Mutating a nanobody against a flavin reductase

The target was a flavin reductase from an Acidimicrobiia bacterium.

Target sequence: MTVVTSAHGGEASGMTVSAFSSVSMDPPLVLVCLTRGKPTTDLIEGSRRFVVNILAADQQTVSDQFAYLDAEERLFSVAYEQDDTGLPVLDGAVAHLVCRVQRTEEAGDHLIFIGEVESGDVSDGDPLLYYRGAYLG

Starting nanobody, numbered sequentially rather than by an antibody scheme: QVQLQESGGGLVQAGGSLRLSCAASGYTVSTYDSGWYRQAPGKEREFVAAIIGVGFRNYADSVKGRFTISRDNAKNTVYLQMNSLKPEDTAVYYCAAKYQRGSNEIYWGQGTQVTVSS

All structures and binding effects here were computed, and none was tested in an experiment.

With G102K applied, predicted binding to the target improved. Gly102, in the nanobody's CDR3 loop, had made a backbone hydrogen bond to target Asp91, whereas lysine only grazed target Ala79. Nearby, binder Gln100 and Ser103 settled against target Tyr80 and Val78, while binder Ile106 left target Phe76. The benefit may have come from the loop shifting, since the lysine itself touched so little. This variant became the parent.

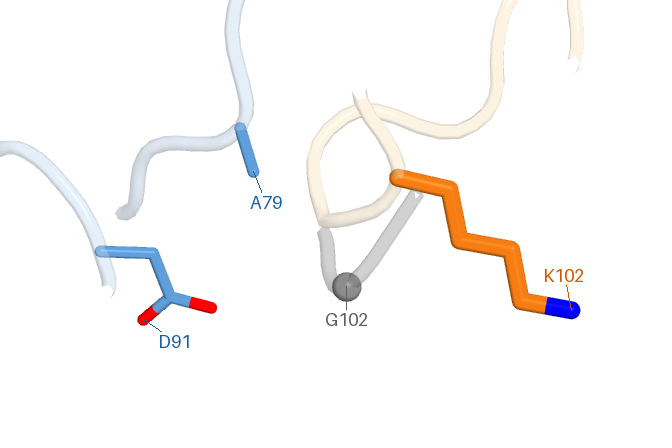
G102K near target Ala79 and Asp91, with the old side chain in gray, the new one in orange and target residues in blue. Only one of the repeated predictions is pictured each time, with dashes for its possible hydrogen bonds; the text goes by what most predictions agree on, which may be fewer bonds.

Next, G35R/R57L/A97M versus the parent: the variant was predicted to bind far more weakly, with no reliable bound structure, and was dropped. Binder Gly35 and Ala97 had lightly touched target Phe76, and binder Arg57 had shared a backbone hydrogen bond with target Gly10. Larger side chains may have crowded Phe76, but no single mutation could be blamed.

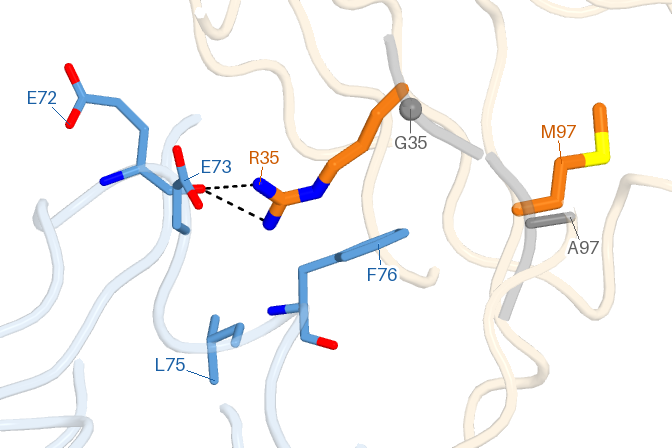
G35R and A97M beside target Glu72, Glu73, Leu75 and Phe76.

If I had to sum up the prediction for V54F/F56K, it would be far worse. In the parent's CDR2, Val54 lay against target Gln82, and Phe56 covered target Ala7, Gly10, Glu11 and Ala12. The variant could not be placed dependably, so added bulk at 54 and a charged chain replacing the ring at 56 were both possible causes. The parent stayed.

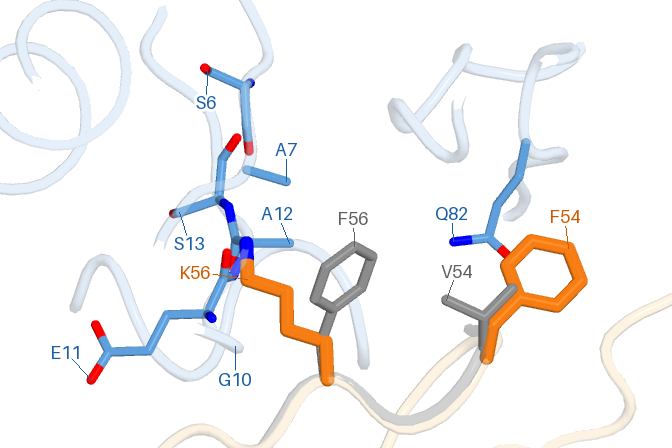
V54F/F56K laid onto the parent's pose, with target Ser6, Ala7, Gly10 to Ser13, and Gln82.

With F56T applied, modeled binding was about the same. Threonine kept the contacts with target Glu11 and Ala12, gave up Ala7 and Gly10, and hydrogen bonded to Gln82. Binder Ile52 reached target Tyr80, while binder Lys64 lost its salt bridge to target Glu11. The gains and losses apparently canceled, and Phe56 was retained.

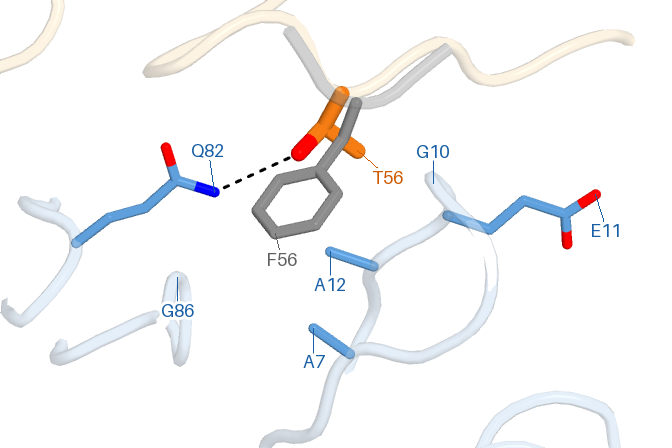
F56T among target Ala7, Gly10, Glu11, Ala12, Gln82 and Gly86.

Against the parent, K98L was predicted to bind far more weakly and was discarded. Binder Lys98 had rested against target Phe76 and hydrogen bonded to the backbone of target Val78. Lysine suits such a spot because it combines a greasy stem with a hydrogen bond donor at the tip. Leucine lacks that tip, a plausible cause, though the variant gave no trustworthy complex to inspect.

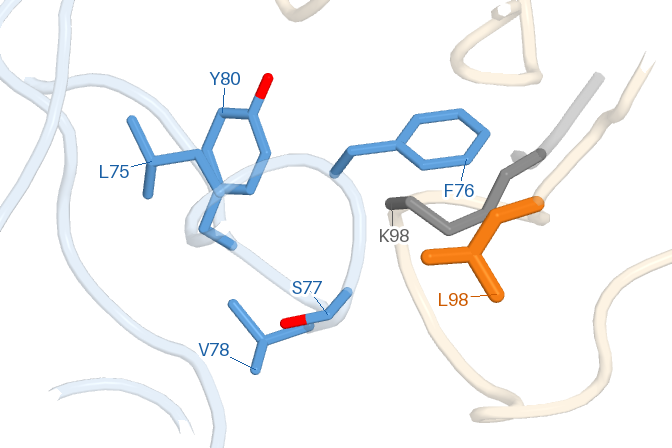
K98L with target Leu75 to Val78 and Tyr80.

Summed up briefly, the computed result for N58D/K98F/S103W was far worse, and its binding geometry was uncertain. Binder Asn58 had hydrogen bonded to the backbones of target Ala12 and Glu72, where aspartate would bring negative charge to an already acidic patch. The variant also removed the Lys98 tip and enlarged binder Ser103 beside target Val78. Any of these could have hurt, and none was kept.

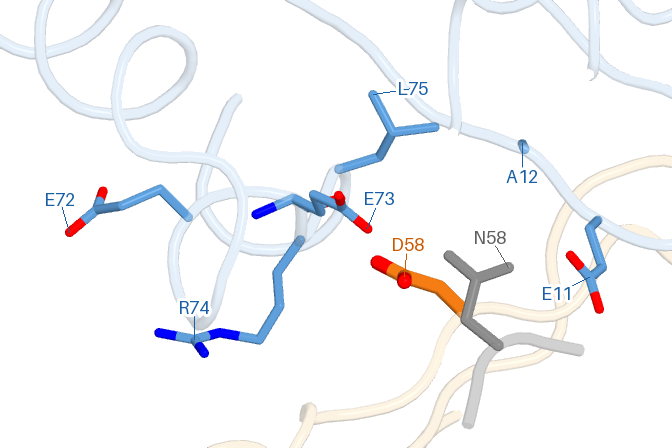
N58D with target Glu11, Ala12 and Glu72 to Leu75.

With G35R/R101G applied, expected binding fell sharply, and the parent stayed. No convincing complex emerged. Glycine could not supply binder Arg101's salt bridge to target Glu81, and arginine at 35 again risked crowding target Phe76. Both variants containing G35R had fared badly, which made it a suspect without isolating it.

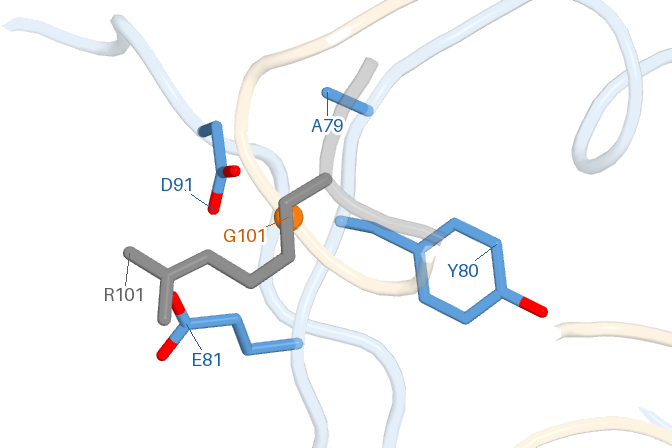
R101G near target Ala79, Tyr80, Glu81 and Asp91.

So, V54Q/F56W versus the parent: the variant was predicted to bind more tightly. Binder Gln54 touched target Gln82 and made a backbone hydrogen bond to it, just as valine had. Binder Trp56 kept phenylalanine's contacts and extended to target Gln82, Gly86, Leu87 and Pro88. A broad, flat ring suits a surface rich in small residues, so the contacts pointed to tryptophan, although the mutations were not separated. Both entered the new parent.

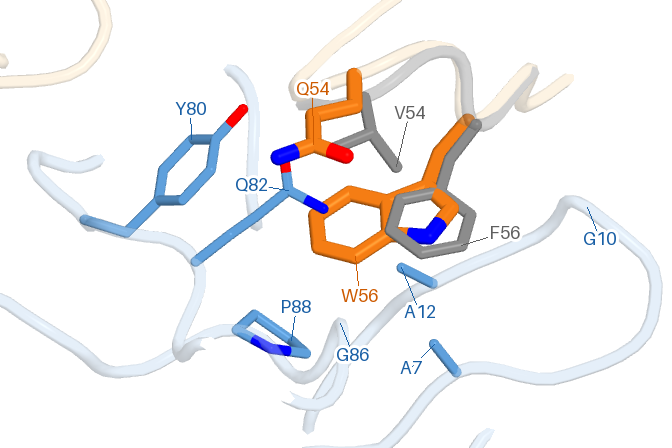
V54Q/F56W with target Ala7, Gly10, Ala12, Tyr80, Gln82, Gly86 and Pro88.

In a word, the prediction for S34M/G55S/W56V was worse. Binder positions 34 and 55 still only brushed target Phe76 and Gly10, but valine covered just Glu11 and Ala12 of the target patch under tryptophan. Binder Gln54 also lost its hold on target Gln82, and binder Gln100 its backbone hydrogen bond to target Tyr80. New contacts elsewhere apparently did not compensate, and the variant was set aside.

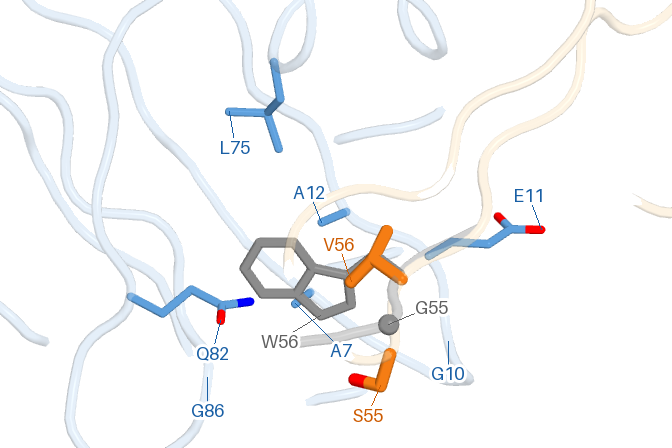
W56V and G55S with target Ala7, Gly10 to Ala12, Leu75, Gln82 and Gly86.

With A50P/A96D applied, modeled binding was reduced. Binder Ala50 had skimmed target Phe76, whereas proline leaned on target Glu72. Asp96 kept alanine's contact with Phe76, putting a charge against a nonpolar ring, which was probably unfavorable. Binder Tyr37 also lost its packing against target Glu73 and Phe76, and binder Asn58 its hydrogen bond to Glu72. Both alanines were retained.

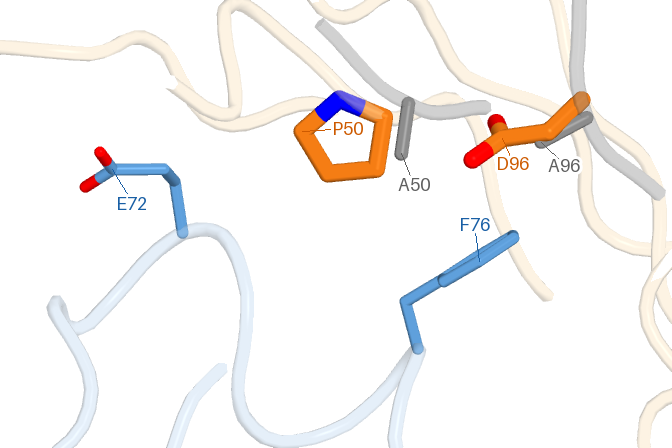
A50P/A96D beside target Glu72 and Phe76.

Compared with the parent, D33E was predicted to bind about equally well. In CDR1, glutamate did what aspartate had done, touching target Phe76 and Tyr80 and hydrogen bonding to the latter. With modest shifts in neighboring contacts, the site seemed to accept either length of acid. Asp33 stayed.

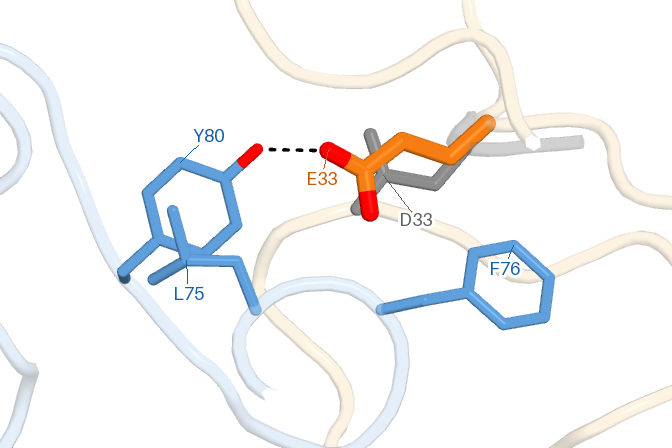
D33E with target Leu75, Phe76 and Tyr80.

My one-word summary of the R101W prediction would be worse. Binder Arg101 had lain along target Glu81 and formed a salt bridge with it, while tryptophan made only glancing contact with target Ala79, Tyr80 and Asp91. A large, mostly nonpolar ring seemed a poor partner for this acidic patch, and it was not kept.

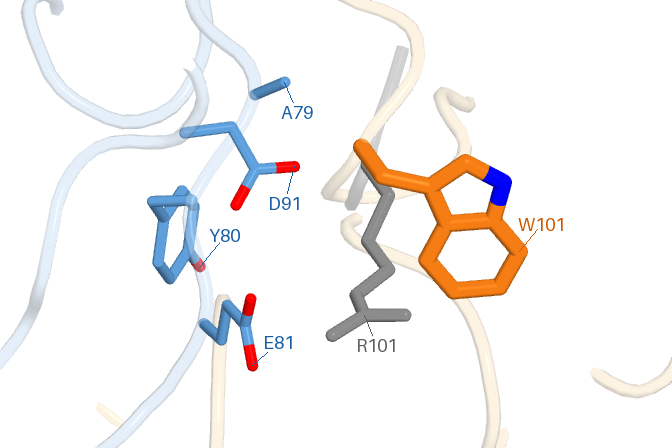
R101W near target Ala79, Tyr80, Glu81 and Asp91.

With W56N applied, predicted binding dropped steeply. Asparagine stayed against target Gly10, Glu11 and Ala12 and hydrogen bonded to the Gly10 backbone and Gln82, but no longer reached Ala7 or Gly86 to Pro88. The salt bridge from binder Lys64 to target Glu11 also went. The new hydrogen bonds apparently could not replace tryptophan's coverage, so the parent stayed.

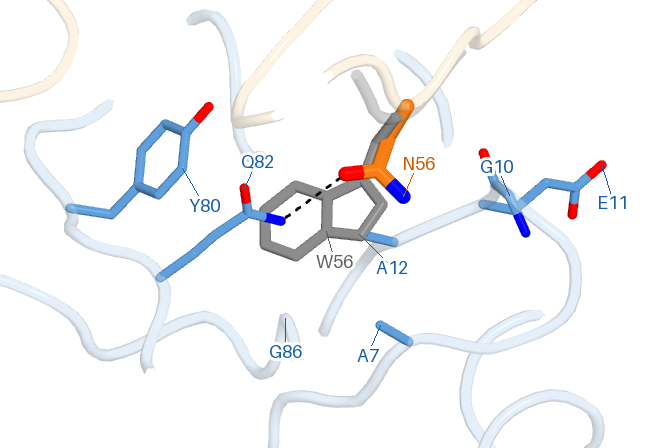
W56N among target Ala7, Gly10 to Ala12, Tyr80, Gln82 and Gly86.

Then W56H versus the parent: the variant was expected to bind far more weakly and was dropped. Histidine also hydrogen bonded to target Gln82 while losing Ala7 and Gly86 to Pro88. This time binder Lys64 kept its salt bridge, which strengthened the case that losing the large ring was the main cost.

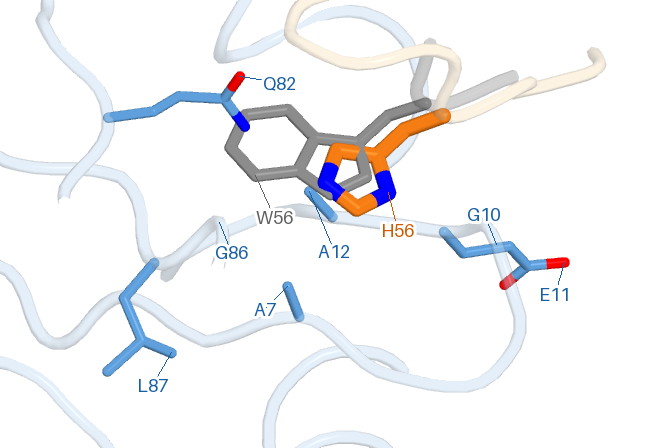
W56H among target Ala7, Gly10 to Ala12, Gln82, Gly86 and Leu87.

If I had to give the R101H prediction one word, it would be neutral. Histidine lost the salt bridge but still touched target Glu81, and it hydrogen bonded to target Asp91 and the Tyr80 backbone. Read alongside R101W, this suggested that polar contacts mattered here and that a salt bridge was only one way to provide them. Arg101 remained.

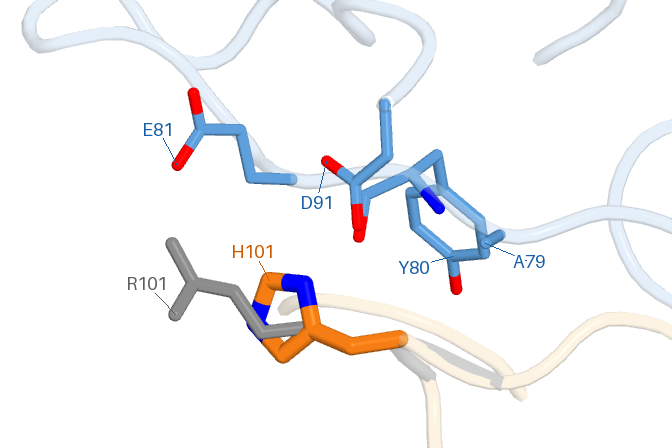
R101H near target Ala79, Tyr80, Glu81 and Asp91.

With D33P applied, computed binding was greatly reduced. Proline still touched target Phe76 but lost both the packing and the hydrogen bond with Tyr80. Binder Gln100 let go of Tyr80 too, and binder Lys98 moved its hydrogen bond from target Val78 to Ser77. Since glutamate had been tolerated, the missing acid group or proline's rigid backbone may have unsettled this network. The mutation was discarded.

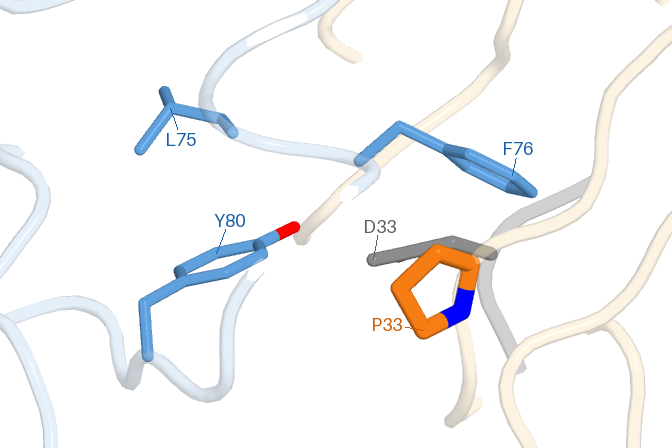
D33P with target Leu75, Phe76 and Tyr80.

So, S34G/I52Q/Y59F versus the parent: the variant was predicted to bind more tightly and was adopted. Binder Gln52 kept isoleucine's contact with target Leu75, added a hydrogen bond to its backbone and reached Phe76. Binder positions 34 and 59 remained at the fringe of target Phe76 and Glu72. Among other shifts, binder Lys102 gained a backbone hydrogen bond to target Asp91, while binder Asn58 lost its bond to Glu72. Gln52 offered the most direct explanation, but it was never tried alone.

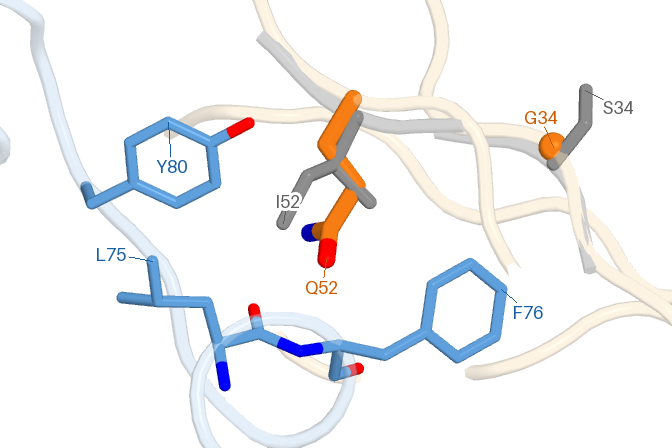
I52Q and S34G with target Leu75, Phe76 and Tyr80.

The best design overall carried S34G/I52Q/V54Q/F56W/Y59F/G102K. It was predicted to bind far better than the starting nanobody, with a confidently modeled interface.

Final sequence: QVQLQESGGGLVQAGGSLRLSCAASGYTVSTYDGGWYRQAPGKEREFVAAIQGQGWRNFADSVKGRFTISRDNAKNTVYLQMNSLKPEDTAVYYCAAKYQRKSNEIYWGQGTQVTVSS

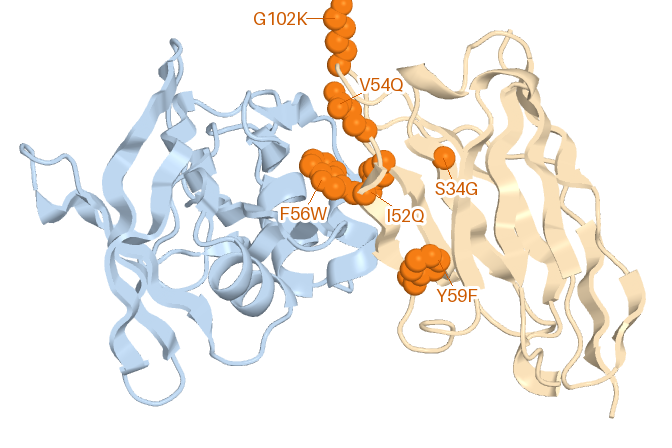
The whole final complex, with the target in pale blue, the binder in pale orange and side chains that differ from the start as orange spheres.

The predictions favored a binder that surrounded target Phe76 and Tyr80 and covered the neighboring strands. The clearest preference was tryptophan at binder position 56, spanning from target Ala7 and Ala12 across to Pro88. Threonine could match phenylalanine there, but asparagine and histidine fell far short of tryptophan. Along target Leu75 to Tyr80, the favored side chains both packed and hydrogen bonded: aspartate or glutamate at binder position 33, lysine at 98 and, less certainly, glutamine at 52. Position 101 did best with a polar partner for target Glu81 or Asp91, either arginine or histidine. Binder Tyr37, Phe47 and Asn58 lined the target helix at Glu72 and Glu73, though their individual worth was not tested.

The models disfavored proline at binder position 33, leucine at 98 and tryptophan at 101. On the weaker evidence of combined mutations, they also favored keeping binder Gly35, Ala50 and Ala96 small and uncharged, leaving room for the ring of target Phe76.